# Antibody mutations against an SbsA Ig-like domain

The target was a bacterial SbsA Ig-like domain-containing protein: MKTIYYAIFMLTVLNLTACIENDTQPPQVIQTTPKNGSTDVDPSLTKISVTFNESMKDGNWSWAYTTKNQFPEMTGQPTYSNNFTKNTLPVKLEANKTYEIWINSQTQTNFKDQAGNTAIPFKWVFKTK

The starting design was an antibody Fv: VH: EVQLQQSGPELVKPGASVKVSCKASGYTSDSDLYYWVKQSHGKSLEWIGYIQHLPASLSYNQKFKGKATLTVDKSSSTAFMHLNSLTSEDSAVYYCARSNEEDDTLEEYWGQGTSVTVSS VL: DIVLTQSPASLAVSLGQRATISCKASQSVLYLGKNYLNWYQQKPGQPPKLLIYAASTRASAIPARFSGSGSGTDFTLNIHPVQEEDAATYYCQQTYGGTWTFGGGTKLEIK

The two are predicted to dock like this:
Amino acid sequence: MKTIYYAIFMLTVLNLTACIENDTQPPQVIQTTPKNGSTDVDPSLTKISVTFNESMKDGNWSWAYTTKNQFPEMTGQPTYSNNFTKNTLPVKLEANKTYEIWINSQTQTNFKDQAGNTAIPFKWVFKTK
Amino acid sequence: EVQLQQSGPELVKPGASVKVSCKASGYTSDSDLYYWVKQSHGKSLEWIGYIQHLPASLSYNQKFKGKATLTVDKSSSTAFMHLNSLTSEDSAVYYCARSNEEDDTLEEYWGQGTSVTVSS
Amino acid sequence: DIVLTQSPASLAVSLGQRATISCKASQSVLYLGKNYLNWYQQKPGQPPKLLIYAASTRASAIPARFSGSGSGTDFTLNIHPVQEEDAATYYCQQTYGGTWTFGGGTKLEIK
């Protein structure tokens, strides 16, 4: 039926447009490695990562902090992988230390999706053993 | 006092690449931010992007995405801007600036500029 | 992107008088009580020089005759009394968010 297909197609196009462009929806963190809230992280881990619910804008990120001493020492620059859904920071971790990382902040907003929507600031805390 | 020394002028053919350096000397901080600005002859200033080591931040003006690549070498206190696939529209003076904002006090220093001329 | 519109494009001011330069932003640059709006002076053959940041705070070693005011979307640079060395082009800049922009510039001439 052309009329039913038209209505379904219109709804599908609207949903596809919102999903494909994602022009109005901020990207969100869906996974962290180490997992947010972990308290027994191996301090020999050499990289940490964040995964978003959608492909992100390449060449843009903000790995931020509110307390500098709780941000890990970096050993290289962040990189994207997995079709720009995963950003990885090379690090050197200390034993028996609590880390607090912000994925974006109120003033550091360079994690954006491909439509330019700014990722909602995400507080990421973990502790090494 | 921080001073920024940029690399010398570049005269290149269309399609070439250039890498402009910006070396900081004097008192410096890990939290300092480098940004780059293009100024075509007789024109206003265009922001290209910034890179900051700590917090780890990188941002480009969308106009320069894919044209410019910004990097920083912490060990030498040197920022770099790589421009690829040059055309006559890329002919300009390019400035680096280094800024630090602590306790709502902004300190900012500028390099002397690097002239890039693209001609056939 | 936030567009900054400066006016006038040029002006000539007699020595000792007041120069007033306007910068209007296409959207507010006020965030958490701070205006992310800077003013620069540029003389021919030289890099820009920071005059004012946060709309109204003078940068180090900038004379008191330079003052900035305004909030949100409307900003003003005042130079009073104007001196001969103030002949230059003046730019506003916003650094709100991750995309920074400059105004088109205002050329100041001194008589």

Residues are numbered sequentially along each chain, with antibody positions labelled heavy or light. Structures and binding changes alike were computed, and nothing was measured in the lab.

The site centred on the target's Trp61–Ala64 strand and nearby loops. Heavy CDR-H2 lay along this strand, with heavy Ala56 and Leu58 forming backbone hydrogen bonds to target Trp63 and Trp61. Light Tyr31 rested against target Gln106.

## Round 1: light Gly97Glu

Light Gly97Glu was predicted to stabilize the complex. Glycine at this CDR-L3 position had no lasting target contact, whereas glutamate formed a salt bridge with target Lys112, a plausible source of the gain. Heavy Tyr60 also gained a backbone hydrogen bond to target Asn60, and light Leu32 packed against target Gln106. This became the best design so far.

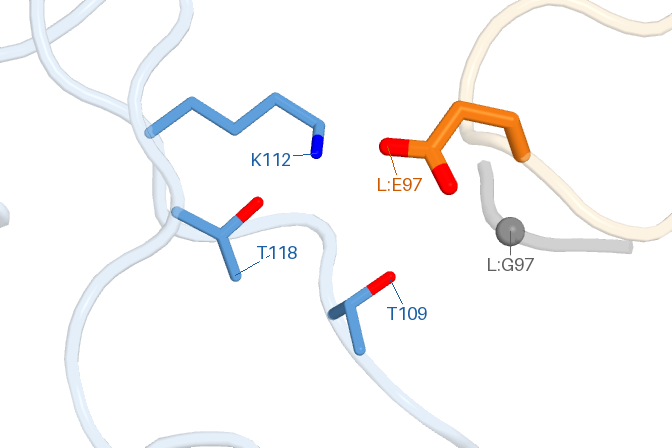
Light Gly97Glu near target Thr109, Lys112 and Thr118, with the old side chain gray, the new one orange and target residues blue. These views use one predicted model apiece and draw its polar contacts as dashes; a bond that most other predictions lack is treated as absent in the text.

## Round 2: heavy Leu106Ile

Heavy Leu106Ile scored about level with the best design so far and was not kept. Neither isomer made steady contact with the target from CDR-H3. The light Glu97 salt bridge and heavy Tyr60 hydrogen bond disappeared without evident cost.

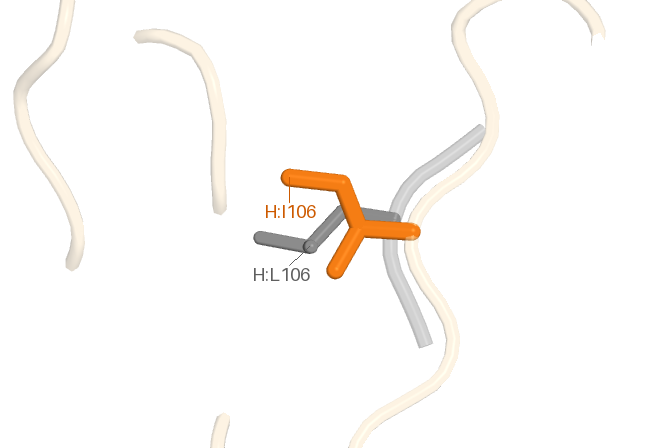
Heavy Leu106Ile, with no target residue close enough to draw.

## Round 3: heavy Ser59Trp

Heavy Ser59Trp was expected to be a much weaker binder and was discarded. The CDR-H2 serine had hydrogen-bonded to target Asn60, while the variant could not be placed reliably on the target. A bulky indole probably did not fit this small polar site.

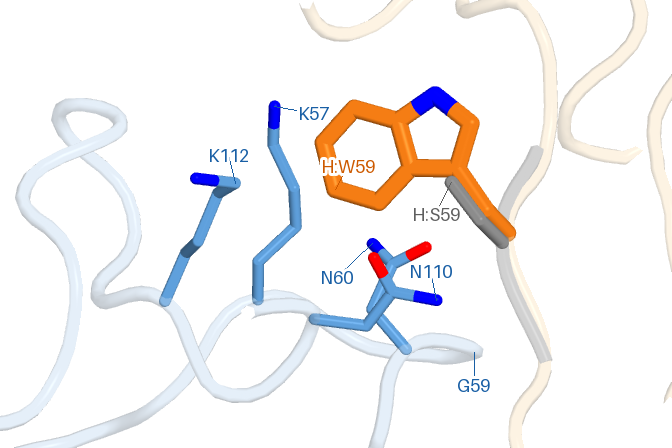
Heavy Ser59Trp near target Gly59, Asn60 and Asn110.

## Round 4: light Leu32Ser

Light Leu32Ser scored below the best design so far and was dropped. Leucine in CDR-L1 had packed against target Gln106, and the shorter serine lost that contact. Light Tyr31's hydrogen bond to the Gln106 backbone and the light Glu97 salt bridge also went, suggesting that leucine helped seat the light chain.

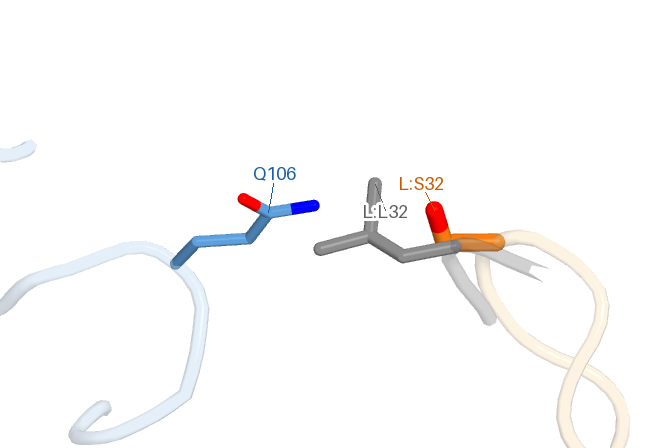
Light Leu32Ser beside target Gln106.

## Round 5: heavy Leu58Tyr

Heavy Leu58Tyr was predicted to destabilize the complex severely and was rejected. Leucine had packed against target Gly59 and Trp61, with backbone hydrogen bonds to Trp61 and Asn110. Tyrosine gave no dependable binding arrangement, perhaps because its larger ring prevented the backbones from approaching closely.

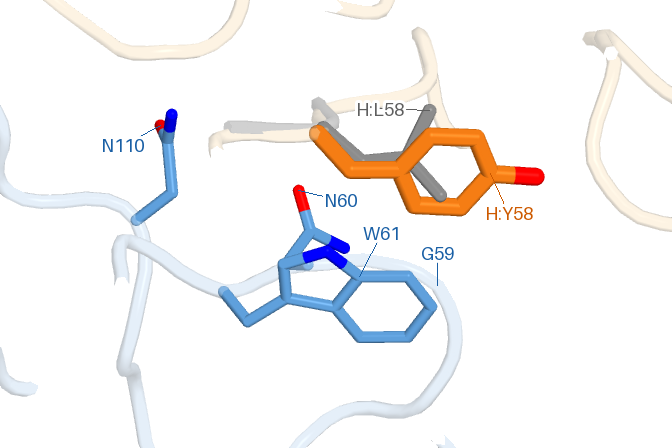
Heavy Leu58Tyr among target Gly59, Asn60, Trp61 and Asn110.

## Round 6: light Leu32Ser and Glu97Asp

Light Leu32Ser with light Glu97Asp was expected to be a weaker binder and was not kept. Serine only grazed target Gln106, and aspartate, one carbon shorter than glutamate, brushed target Lys112 without a salt bridge. Hydrogen bonds from heavy Tyr60 and light Tyr31 were also lost. Since Leu32Ser alone had already scored lower, aspartate's own effect remained unclear.

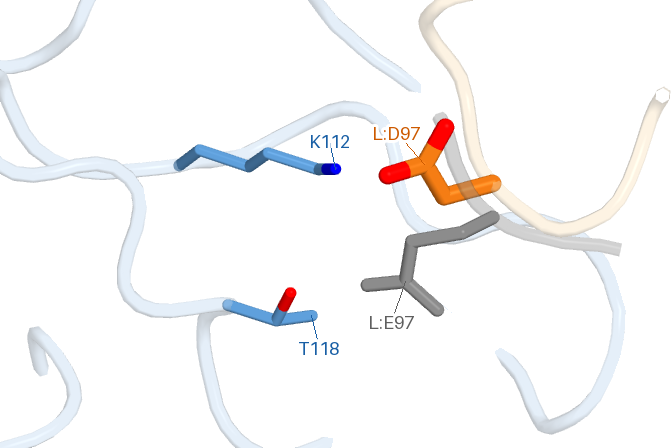
Light Glu97Asp near target Lys112 and Thr118.

## Round 7: heavy Pro55Trp

Heavy Pro55Trp scored far below the best design so far and was discarded. Proline had nestled against target Tyr65 and Gln108, but the variant's placement was uncertain. Tryptophan may have crowded this surface, and removing proline may have loosened CDR-H2.

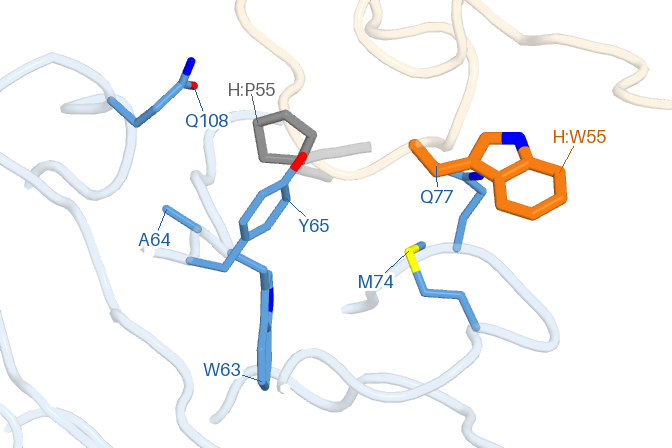
Heavy Pro55Trp, laid onto the earlier design's pose, near target Ala64, Tyr65 and Gln108.

## Round 8: heavy His53Ser

Heavy His53Ser was predicted to destabilize the complex and was dropped. Histidine had lightly touched target Met74 and Gln77, while serine kept only a faint contact with Met74. So small a change explained little, though the ring may have supported CDR-H2's shape.

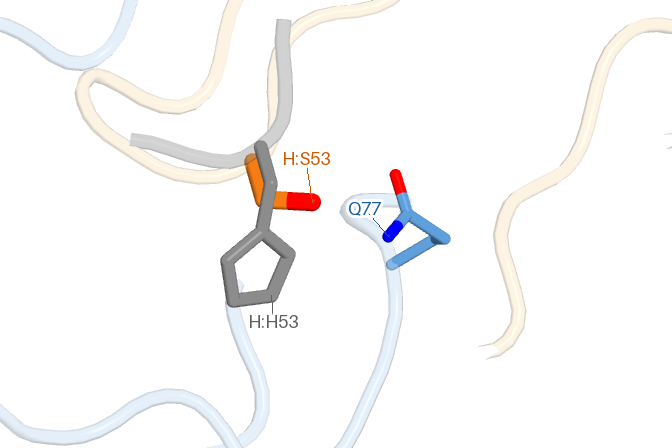
Heavy His53Ser beside target Gln77.

## Round 9: heavy Ser31Gly and Ser57Thr

Heavy Ser31Gly with heavy Ser57Thr left predicted binding essentially unchanged, and neither was carried forward. Glycine in CDR-H1 gave up marginal contacts with target Tyr65 and Lys68. Threonine in CDR-H2 packed against target Ser62, replacing serine's hydrogen bonds to Ser62 and Gln108. Its extra methyl may have offset their loss, but neither mutation was tested alone.

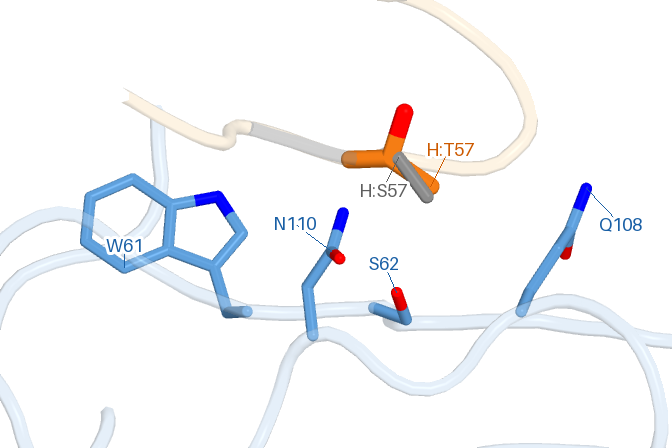
Heavy Ser57Thr near target Trp61, Ser62, Gln108 and Asn110.

## Round 10: heavy Leu106Ile and light Trp100Tyr

Heavy Leu106Ile with light Trp100Tyr scored above the best design so far, and both were kept. Neither CDR3 position held a steady target contact before or after, and the light Glu97 salt bridge was lost, so the contacts did not explain the gain. Leu106Ile alone had been neutral, which pointed to the smaller aromatic at light 100 or to the combination, perhaps acting through loop packing.

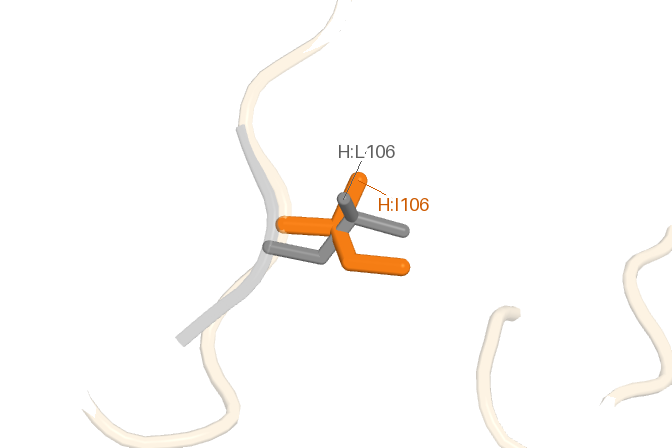
Heavy Leu106Ile, with no target residue near enough to be shown.

## Round 11: heavy Gln52His

Heavy Gln52His was expected to be a weaker binder and was set aside. Glutamine in CDR-H2 had just reached target Gln108, whereas histidine made no lasting contact. A new salt bridge between heavy Asp30 and target Lys68 did not compensate. The stiffer ring may have suited the loop less well.

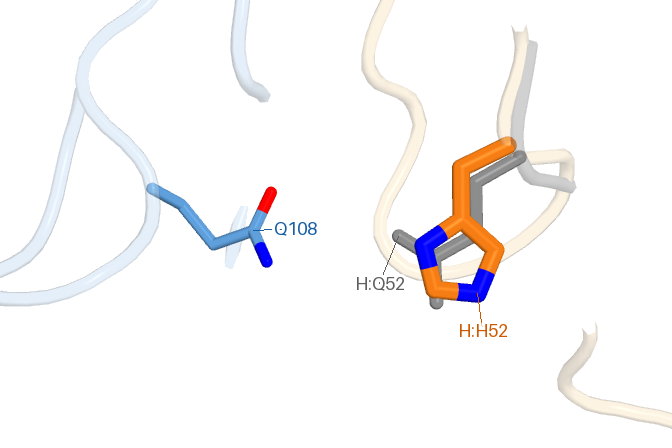
Heavy Gln52His beside target Gln108.

## Round 12: light Tyr31Lys

Light Tyr31Lys was expected to be a stronger binder and became the best design so far. Like tyrosine, lysine hydrogen-bonded to the backbone of target Gln106, and light Glu97 gained a backbone hydrogen bond to target Thr109. A flexible donor may have preserved the CDR-L1 contact while letting CDR-L3 settle closer.

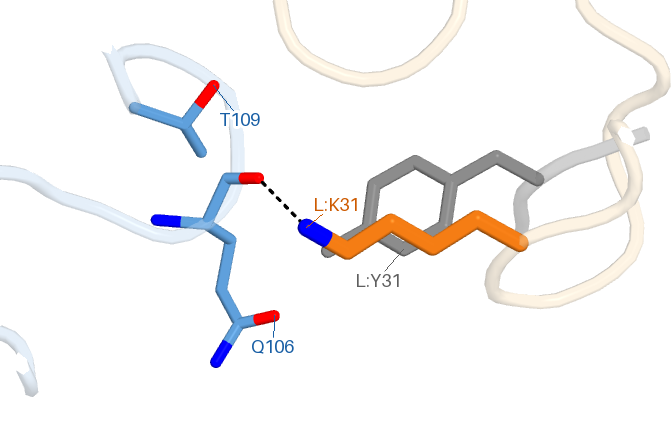
Light Tyr31Lys near target Gln106 and Thr109.

## Round 13: heavy Leu58Pro and light Glu97Asn

Heavy Leu58Pro with light Glu97Asn was predicted to destabilize the complex greatly and was rejected. No trustworthy bound arrangement emerged. Proline lacks a backbone NH, which could have broken heavy Leu58's pairing with target Trp61. Light Glu97 had made backbone hydrogen bonds to target Thr109 and Lys112 and another hydrogen bond to Thr118, which the shorter asparagine might not reach. Either mutation could have been responsible.

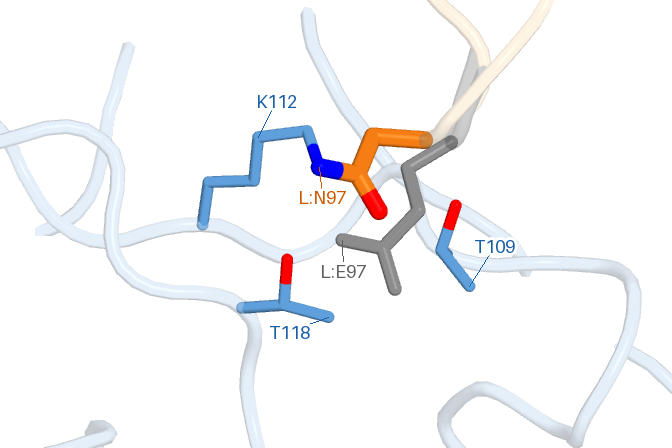
Light Glu97Asn, laid onto the earlier design's pose, near target Thr109, Lys112 and Thr118.

## Round 14: light Gly98Val

Light Gly98Val scored far below the best design so far and was dropped. Glycine had skimmed target Thr109 and Asn110, while valine only brushed Lys112. Light Glu97 lost both backbone hydrogen bonds, and light Lys31 lost its bond to target Gln106. The branched side chain probably distorted CDR-L3 or held it away from the target.

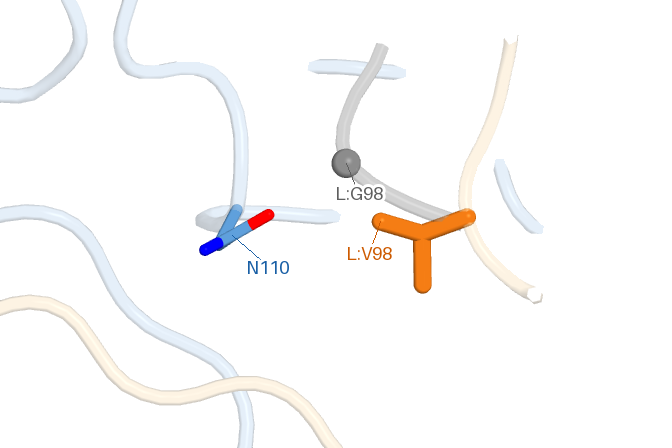
Light Gly98Val beside target Asn110.

## Round 15: heavy Leu54Gln

Heavy Leu54Gln was predicted to destabilize the complex and was not kept. Leucine in CDR-H2 had packed against target Tyr65, Lys68 and Phe71. Glutamine made only glancing contact with these and Pro72, and heavy His53 lost its packing against target Met74. A polar amide seemed poorly matched to this largely hydrophobic patch.

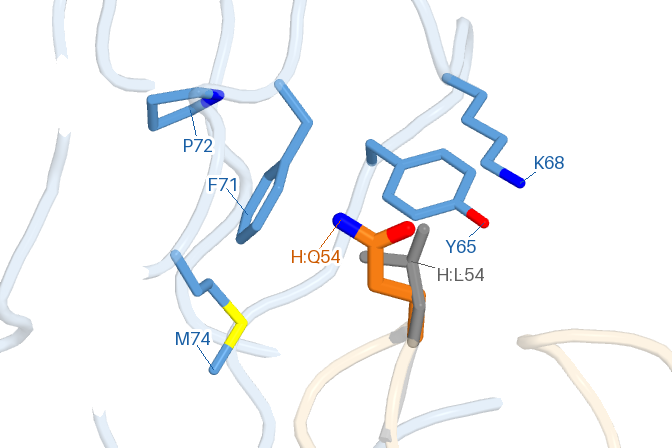
Heavy Leu54Gln among target Tyr65, Lys68, Phe71, Pro72 and Met74.

## Round 16: heavy Tyr50Arg and Leu58Phe

Heavy Tyr50Arg with heavy Leu58Phe was expected to be a far weaker binder and was discarded. Both original CDR-H2 residues had hydrogen-bonded to target Asn110, and leucine had also gripped Gly59 and Trp61. The variant could not be positioned with confidence. Phenylalanine may have crowded the site as suspected for tyrosine, but arginine's contribution could not be separated.

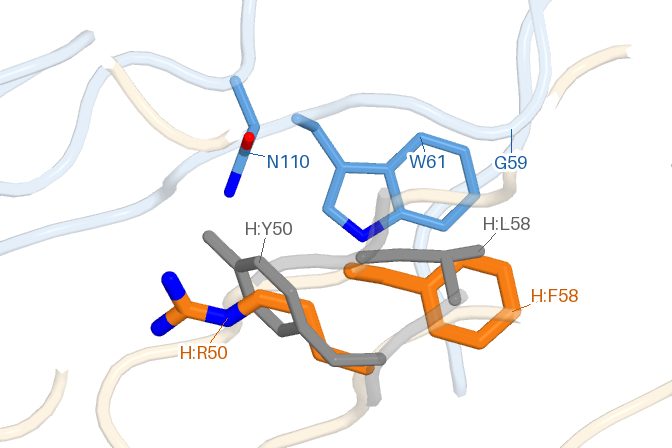
Heavy Tyr50Arg and Leu58Phe near target Gly59, Trp61 and Asn110.

## The resulting design

The best design overall came from round 12: VH: EVQLQQSGPELVKPGASVKVSCKASGYTSDSDLYYWVKQSHGKSLEWIGYIQHLPASLSYNQKFKGKATLTVDKSSSTAFMHLNSLTSEDSAVYYCARSNEEDDTIEEYWGQGTSVTVSS VL: DIVLTQSPASLAVSLGQRATISCKASQSVLKLGKNYLNWYQQKPGQPPKLLIYAASTRASAIPARFSGSGSGTDFTLNIHPVQEEDAATYYCQQTYEGTYTFGGGTKLEIK

It carried heavy Leu106Ile and light Tyr31Lys, Gly97Glu and Trp100Tyr. It scored far above the start, with a confidently predicted interface.

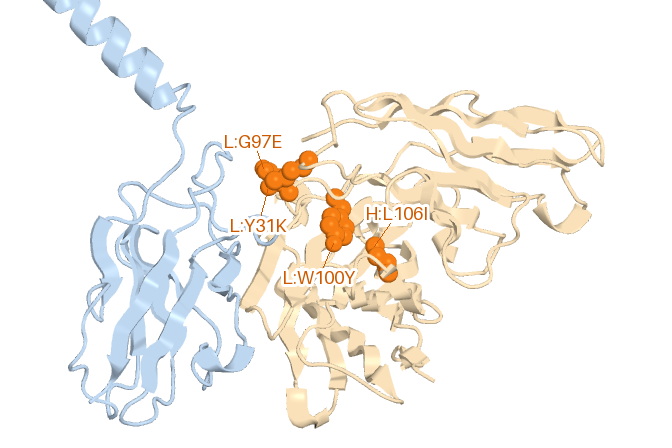
The whole final complex, with the target pale blue, the binder pale orange and side chains that differ from the start as orange spheres.

## What this target wants from a binder

The predictions favored CDR-H2 paired backbone to backbone with target Trp61 and Trp63 through heavy Leu58 and Ala56. Around that core, they favored hydrophobic heavy Leu54 against target Tyr65 and Phe71, compact heavy Pro55, and small, polar heavy Ser59 beside target Asn60. Heavy Gln52 and His53 were preferred to the replacements tried, while heavy Tyr50 supplied a hydrogen bond to target Asn110.

On the light chain, the predictions favored a flexible donor, Lys31, and a packing residue, Leu32, near target Gln106. Light Glu97 suited target Thr109, Lys112 and Thr118, although its salt bridge proved dispensable. Light Tyr100 with heavy Ile106 apparently helped indirectly.

The changes to avoid, by these predictions, were large aromatics at heavy 55, 58 or 59, a polar amide at heavy 54, a short polar residue at light 32, and branched bulk in place of light Gly98.